User: What is the target?

Reply: A fungal ferroxidase, possibly just one domain of it. All structures and binding outcomes here are computed from models, not measured.

User: These are the starting sequences, each chain numbered sequentially.

Target: MDEYHALSDKAMDDILATLEEVVETRGNTNHEVDYHSGVLTLHLGQSGTYVINKQPPNKQIWLSSPISGPKRYDYHEETRTWVYSRDNRTLDGLLSEELSTIFGEPIKFSLD

Antibody Fv: VH: QVQLQESGAELMKPGASVKLSCKTSGYTFTFGAIEWLKQRPGHGLEWVGEIDPRYGDTKYNEKFKGRATFTADTSSNMAYMQLSSLTTEDSAIYYCARPNLQNIFSIGYWGQGTSVTVSS VL: DIVMTQSPSSLSVSAGEKVTLSCKSSQSVLNEIINQILLAWYQQKPGQAPKLLIYGASTRFSGVPDRFTGSGSGTDFTLTISSVQAEDLAVYYCQNSDFDTITFGAGTKLELK

Predicted structure:
């Protein structure tokens, strides 16, 4: 459990740092990011709302994407990535792709 | 303006299959799932399932698993539901809909519905 | 699976009256991790598709008049119409969703006297 919190807290902090920069430099008054108690909420106005949260009972990170719906990510130690087993996509890859689409320019997330 | 335009009414015989269509406009088709819902008189609303048009993932209500099939065509912004082995219990209005982008656990926009009548 | 129970099944009121509709879930619809109540209300007028009124138990969807108010917590939820209008003649549904399923109540039919 302590290892899960260390890994998931780092992932959430890295996501938050990237989103804070994106909202500050490319966003408008309808864009806001908030992080409390393991729950990250990203408001993107008409593009909708992302929720990204730690799910300690399952040792997962959960994502509610307005584009692709709910995803559940497990940490894979051998690749050091958060992966959703159903589609084999990474959390940072999905966020990079979807936010680049929403903002119309490259946005890269790296969870290392 | 978000719109979901469904295909016209269907009159079917028991045992047949029907394919319903849902044309979307006014938003990016790959943004959000397409939900399918059934409404029989006296039975309220029942979720049939959903398709994620971006990645092709599907979820089905257990009651319809094996009989309902969802597809999507991102080149034409069309979603489809095929329902096989029809019985009179399948006579209903079927809706396509999409989630509220502010809260994906709620359904923000609905088509006008397609009436399916199954009679011998 | 979660069961959503609505009461009454139908209700007749005069225009201008306050109406309270009940929705009860068989288990909590609060997602405690994200602190969100996964409860929505819909209005369906005769011959029309449903329309979203309330999500998150208490948040009005865009364009919904102020007379519609959602409230409640745990397993007990209400939709209140503070002053019923003629155009409010409809069936009202509550709904829960999680990551896997979407479930509706049986509906409450609102009629005007």
């Amino acid at each position: 459990m302590d290892e899960y919190h260390a890994l998931s807290d780092k992932a959430m902090d890295d996501i938050l740092a990237t989103l804070e920069e994106v909202v500050e430099t490319r966003g408008n008054t309808n864009h806001e990011v908030d992080y409390h108690s393991g729950v990250l909420t990203l408001h993107l106005g008409q593009s909708g709302t992302y929720v990204i949260n730690k799910q300690p009972p399952n040792k997962q990170i959960w994502l509610s994407s307005p584009i692709s719906g709910p995803k559940r990510y497990d940490y894979h130690e051998e690749t050091r990535t958060w992966v959703y087993s159903r589609d084999n996509r990474t959390l940072d890859g999905l966020l990079s792709e979807e936010l680049s689409t929403i903002f119309g320019e490259p946005i890269k997330f790296s969870l290392d | 303006q978000v719109q979901l335009q469904e295909s016209g009414a269907e009159l079917m015989k028991p045992g047949a299959s029907v394919k319903l269509s849902c044309k979307t406009s006014g938003y990016t088709f790959t943004f959000g799932a397409i939900e399918w819902l059934k409404q029989r008189p006296g039975h309220g609303l029942e979720w049939v399932g959903e398709i994620d048009p971006r990645y092709g993932d599907t979820k089905y209500n257990e009651k319809f698993k094996g009989r309902a099939t969802f597809t999507a065509d991102t080149s034409s912004n069309m979603a489809y539901m095929q329902l096989s082995s029809l019985t009179t219990e399948d006579s209903a209005i079927y809706y396509c809909a999409r989630p509220n982008l502010q809260n994906i656990f709620s359904i923000g926009y609905w088509g006008q519905g397609t009436s399916v009548t199954v009679s011998s | 699976d979660i069961v959503m129970t609505q009461s009454p099944s139908s209700l007749s009121v005069s225009a201008g009256e306050k109406v309270t509709l009940s929705c009860k879930s068989s288990q909590s619809v609060l997602n405690e991790i994200i602190n969100q109540i996964l409860l929505a209300w819909y209005q369906q007028k005769p011959g029309q598709a449903p329309k979203l009124l309330i999500y998150g138990a208490s948040t009005r969807f865009s364009g919904v008049p102020d007379r519609f108010t959602g409230s409640g917590s745990g397993t007990d939820f209400t939709l209140t119409i503070s002053s019923v209008q003629a155009e409010d003649l409809a069936v009202y549904y509550c709904q829960n969703s999680d990551f896997d399923t979407i479930t509706f109540g049986a509906g409450t039919k609102l009629e005007l006297k």

Where is the site?

Reply: It spans the target's strands around Thr49, Trp62 and Arg72, the Ser65–Gly69 loop, and a helix bearing Glu97 and Ile102.

User: Heavy-chain Phe31 rests against target Ile67, Thr101 and Ile102, while heavy-chain Gln102 hydrogen-bonds to Gly45 and Thr49. Does the Phe31Arg, Gln102Phe mutant bind more tightly or more loosely?

Reply: Far more loosely, by prediction, with no reliable pose. A charge on a greasy patch and a ring replacing a polar amide are both plausible causes.

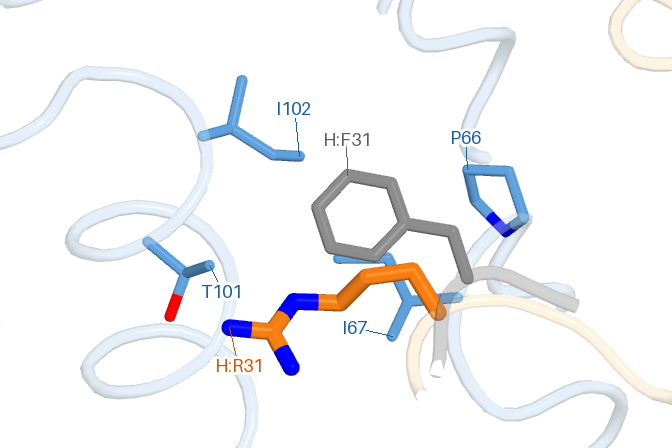
Heavy-chain Phe31Arg, overlaid on the parent's pose, near target Ile67 and Ile102 (old side chain gray, new orange, target blue). Throughout, dashed lines are the polar contacts of just the one model drawn; the description keeps to bonds found in a majority of the models.

User: Heavy-chain Arg54 forms a salt bridge with target Glu97, and heavy-chain Ile104 lies against Ser64 and Gly69. Are Arg54Lys and Ile104Phe predicted to strengthen or weaken binding?

Reply: Predicted to weaken it greatly, leaving the pose uncertain. Lysine keeps the charge, so crowding by the ring is a reasonable guess.

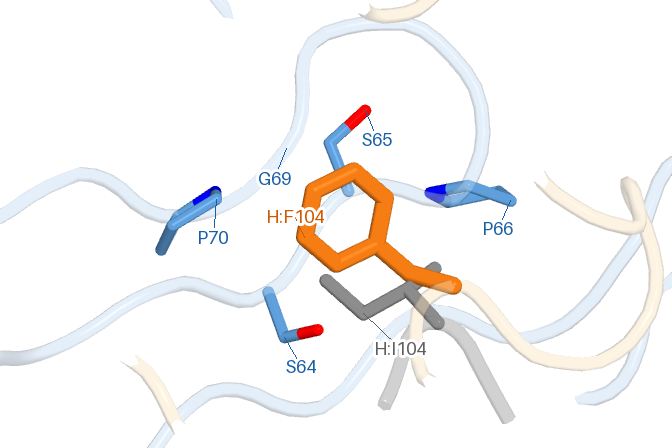
Heavy-chain Ile104Phe near target Ser64 and Gly69.

User: Light-chain Ile33 touches target Gln55. Is binding enhanced by Ile33Asn with heavy-chain Arg54Leu, at the Glu97 bridge?

Reply: No, predicted binding is diminished, and no dependable pose emerges. Leucine cannot bridge to glutamate and asparagine offers less nonpolar surface; either could matter.

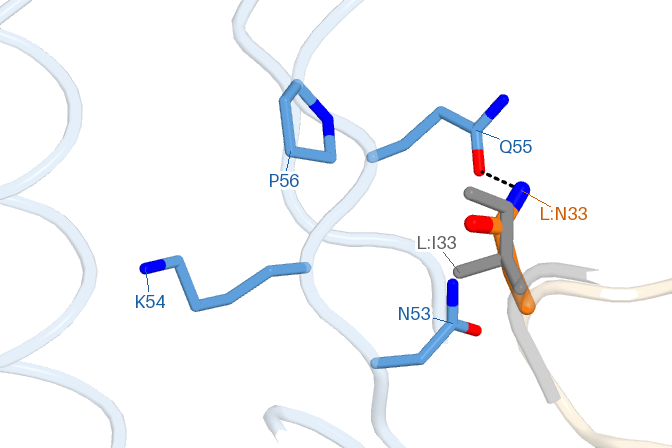
Light-chain Ile33Asn near target Asn53 and Gln55.

User: Heavy-chain Gly32 makes backbone hydrogen bonds with target Pro66 and Ile67. Would heavy-chain Gly32Asp and Arg54Asn give me a better binder?

Reply: No, a much worse one is predicted, without a trustworthy pose. Such close backbone pairing may leave no room for aspartate, though the positive charge facing Glu97 also disappears.

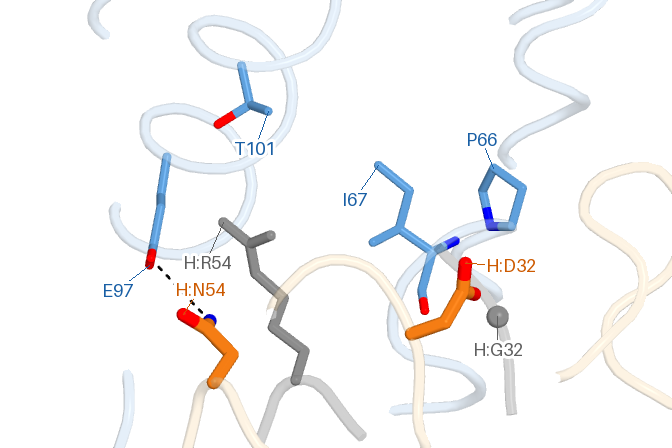
Heavy-chain Gly32Asp and Arg54Asn near target Pro66, Ile67 and Glu97.

User: Light-chain Asp100 pairs with target Arg72. With Asp100Glu and heavy-chain Arg54His, is binding tighter or looser?

Reply: Neither; it is predicted to bind about as well, and the parent stays. Glu100 keeps the salt bridge, while His54 hydrogen-bonds to target Glu97 and touches Ile67, so arginine appears dispensable there.

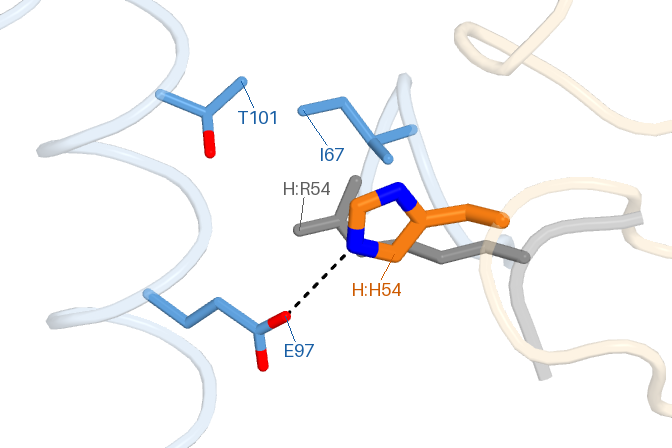
Heavy-chain Arg54His near target Ile67 and Glu97.

User: Heavy-chain Leu101 touches target Pro66 and bonds backbone-to-backbone with Thr49. Do heavy-chain Leu101Pro and Ile104Gln, beside Ser64, strengthen or weaken binding?

Reply: They are predicted to strengthen it greatly, making this the parent. Pro101 keeps the backbone bond. Gln104 hydrogen-bonds to target Ser64 and the Thr49 backbone, nestling along Ser64–Pro66. The amide probably satisfies polar groups that isoleucine could not, and proline may stiffen the loop.

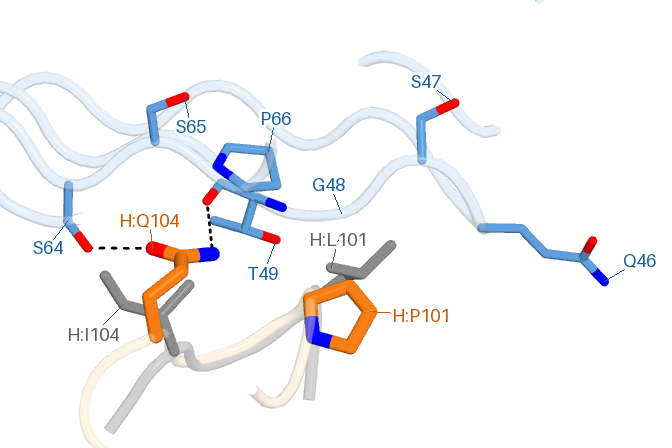
Heavy-chain Leu101Pro and Ile104Gln near target Thr49, Ser64 and Pro66.

User: Heavy-chain Phe31 covers the target's Ile67 patch, heavy-chain Ala33 grazes Ile67, and light-chain Leu30 has no lasting contact. Do Phe31Trp, Ala33Asn and Leu30Gly enhance binding?

Reply: Yes, predicted binding is enhanced, and all three carry forward. Trp31 covers the same patch with a larger ring, Asn33 hydrogen-bonds to the target's Ser68 backbone, and Gly30 brushes Gln55. Heavy-chain Arg54 switches from Glu97 to Glu98. The ring and new bond may both help.

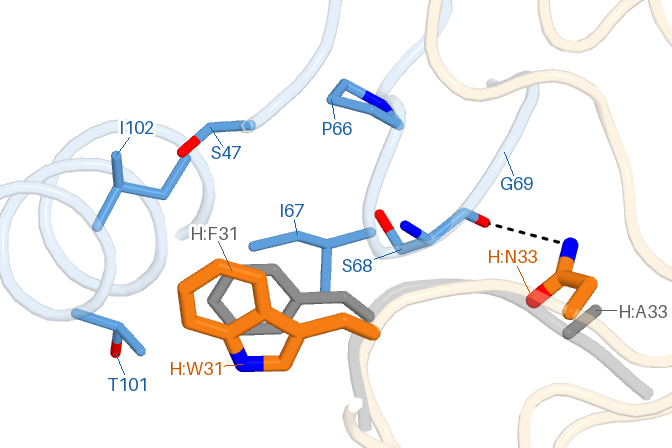
Heavy-chain Phe31Trp and Ala33Asn near target Ile67, Ser68 and Ile102.

User: Heavy-chain Pro101 bonds to target Thr49, and light-chain Asn31 to the Ser37 backbone. Would ordering Pro101Gln with Asn31Tyr get me a better binder?

Reply: No, a far worse one in the predictions. Gln101 retains its backbone bond, but Tyr31 trades its hydrogen bond for contact with target Pro56, and light-chain Asp98 releases Arg72. Lost polar anchoring or a floppier loop could be responsible.

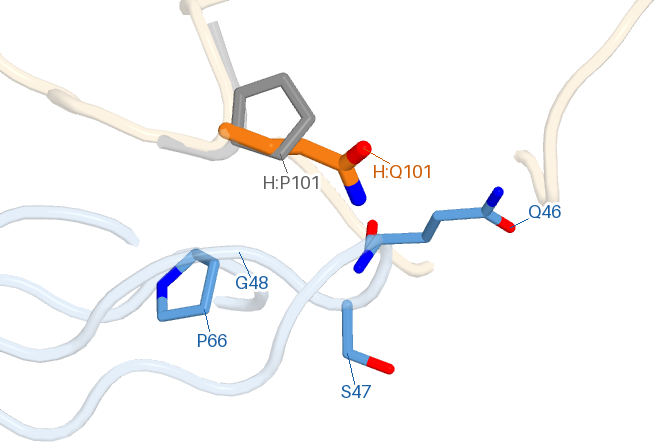
Heavy-chain Pro101Gln near target Ser47, Gly48 and Pro66.

User: Heavy-chain Asp52 skims target Ser68, and heavy-chain Gln102 engages Gly45, Gly48 and Thr49. Does Asp52Leu with Gln102Thr bind more tightly or more loosely?

Reply: More loosely, the models suggest. Leu52 presses on Ser68, and heavy-chain Asn33 loses its bond there. Thr102 keeps only a backbone bond to Thr49, probably being too short to reach Gly45.

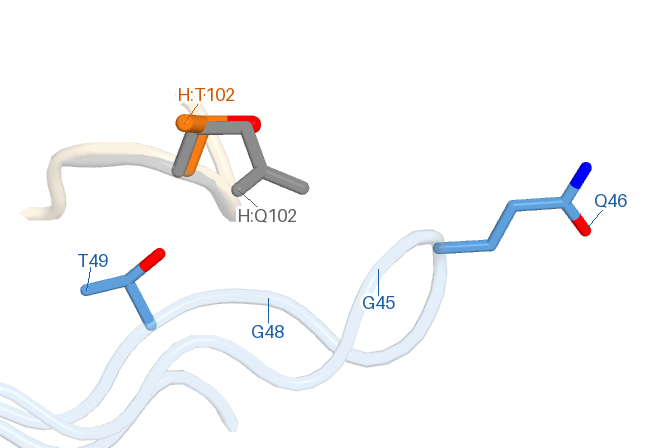
Heavy-chain Gln102Thr near target Gly45, Gly48 and Thr49.

User: Heavy-chain Thr58 grazes target Arg86, heavy-chain Lys59 lies against it, and light-chain Asp98 grips Arg72 by salt bridge and backbone bond. What is the predicted effect of Thr58Val, Lys59Ser and Asp98Gly?

Reply: Predicted binding weakens. Val58 and Gly98 make no stable contact, and Ser59 hardly reaches Arg86. Light-chain Asp100 picks up Arg72, apparently without making up for the losses.

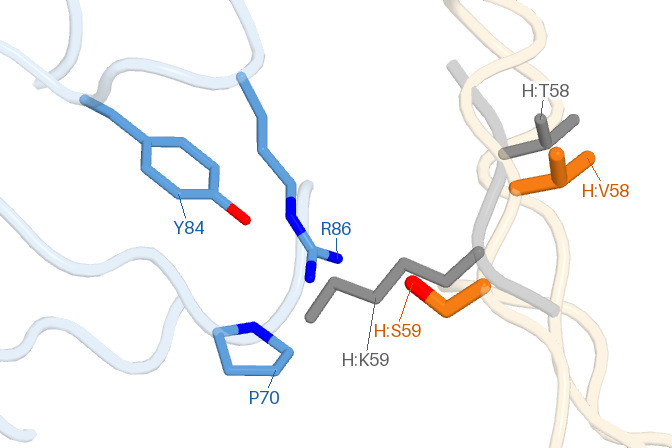
Heavy-chain Thr58Val and Lys59Ser near target Tyr84 and Arg86.

User: Heavy-chain Phe105 contacts target Ser64 and Pro70, and light-chain Phe99 contacts Trp62, Leu63 and Pro70. Is binding enhanced by Phe105Tyr with Phe99Ala?

Reply: Yes, enhanced in the predictions, so this becomes the parent. Tyr105 keeps both contacts, and Ala99 touches Trp62 and Arg72. Heavy-chain Lys59 gains a hydrogen bond to target Tyr84, and heavy-chain Gln104 one to the Ser65 backbone. Removing a ring may let the loops settle closer, though neither mutation is tested alone.

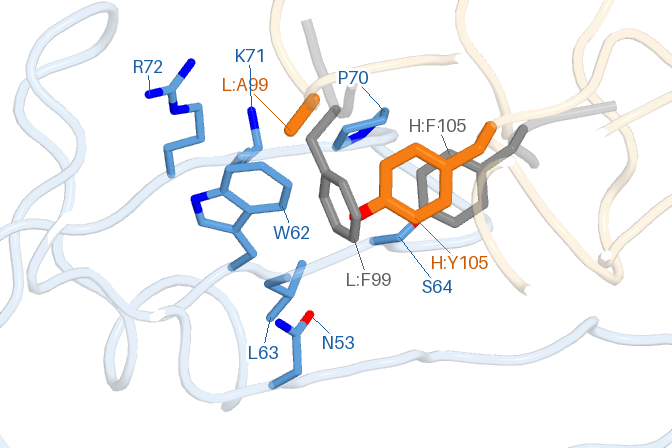
Light-chain Phe99Ala and heavy-chain Phe105Tyr near target Trp62, Ser64 and Pro70.

User: At those same contacts, would heavy-chain Tyr105Met and light-chain Ala99Arg make a better binder?

Reply: No, a much worse one is expected. Met105 keeps target Ser64 but loses Pro70. Arg99 hydrogen-bonds to Asn53 and touches Trp62 and Pro70, yet its charge near target Arg72 may be costly, as may losing the ring at 105.

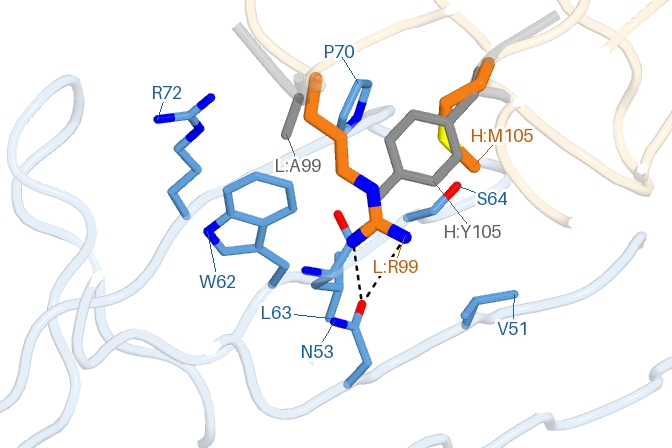
Light-chain Ala99Arg and heavy-chain Tyr105Met near target Asn53, Trp62, Pro70 and Arg72.

User: Light-chain Asp100 now bridges target Arg72 and Arg86, and heavy-chain Tyr105 sits on Ser64 and Pro70. Is binding tighter or looser with Asp100Trp and Tyr105Trp?

Reply: Looser, by prediction. Trp100 lies against Arg72, Tyr84 and Arg86, but both salt bridges vanish and heavy-chain Lys59 loses Tyr84. Trp105 exchanges Pro70 for Val51. Bulk seems a poor substitute for charge pairing here.

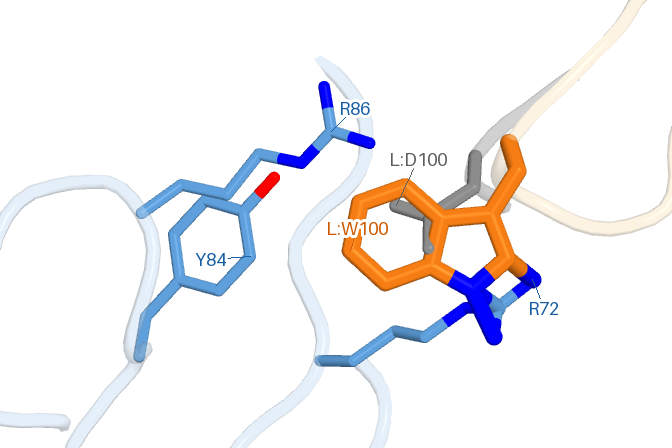
Light-chain Asp100Trp near target Arg72, Tyr84 and Arg86.

User: Heavy-chain Gln104 hydrogen-bonds to target Thr49, Ser64 and Ser65, heavy-chain Tyr105 meets Ser64 and Pro70, and light-chain Gly30 brushes Gln55. Do Gln104Pro, Tyr105Phe and Gly30Leu strengthen or weaken binding?

Reply: They are predicted to weaken it sharply. Pro104 and Phe105 only graze the target, and Leu30 makes no lasting contact. Earlier parents tolerated Phe105 and Leu30, so suspicion falls on proline, which cannot supply glutamine's hydrogen bonds.

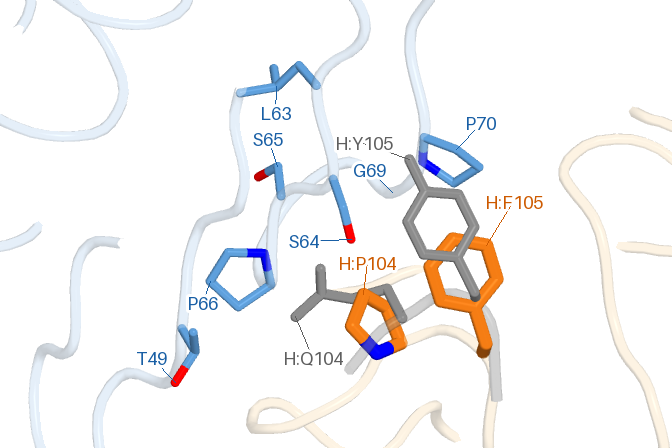
Heavy-chain Gln104Pro and Tyr105Phe near target Thr49, Ser64, Ser65 and Pro70.

User: Which design is best overall?

Reply: The one with heavy-chain Phe31Trp, Ala33Asn, Leu101Pro, Ile104Gln and Phe105Tyr, plus light-chain Leu30Gly and Phe99Ala. It is predicted to bind far better than the start, with a confidently modelled interface.

Its sequence: VH: QVQLQESGAELMKPGASVKLSCKTSGYTFTWGNIEWLKQRPGHGLEWVGEIDPRYGDTKYNEKFKGRATFTADTSSNMAYMQLSSLTTEDSAIYYCARPNPQNQYSIGYWGQGTSVTVSS VL: DIVMTQSPSSLSVSAGEKVTLSCKSSQSVGNEIINQILLAWYQQKPGQAPKLLIYGASTRFSGVPDRFTGSGSGTDFTLTISSVQAEDLAVYYCQNSDADTITFGAGTKLELK

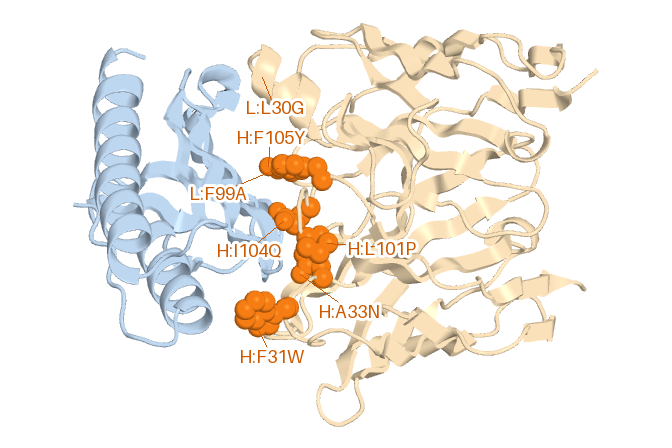
The final complex, target pale blue and binder pale orange, with changed side chains as orange spheres.

User: What does this target want from a binder?

Reply: The mutations came in groups, so individual roles are inferred. In the heavy chain, the predictions favor an aromatic at 31 over target Ile67 and Ile102, with Gly32 and Asn33 bonding to the loop backbone. They favor Pro101, glutamines at 102 and 104 for the polar groups around target Thr49 and Ser64, and Tyr105 against Pro70. Position 54 suits a hydrogen-bond donor facing target Glu97 or Glu98, and Lys59 reaches Tyr84 and Arg86.

In the light chain, they favor Asn31 by target Ser37, a small residue at 99 beside Trp62, and an acid at 100 facing Arg72 and Arg86.

They disfavor mutants that put charge at heavy-chain 31 or 32, replace either glutamine, put arginine at light-chain 99, or trade the acid at light-chain 100 for bulk.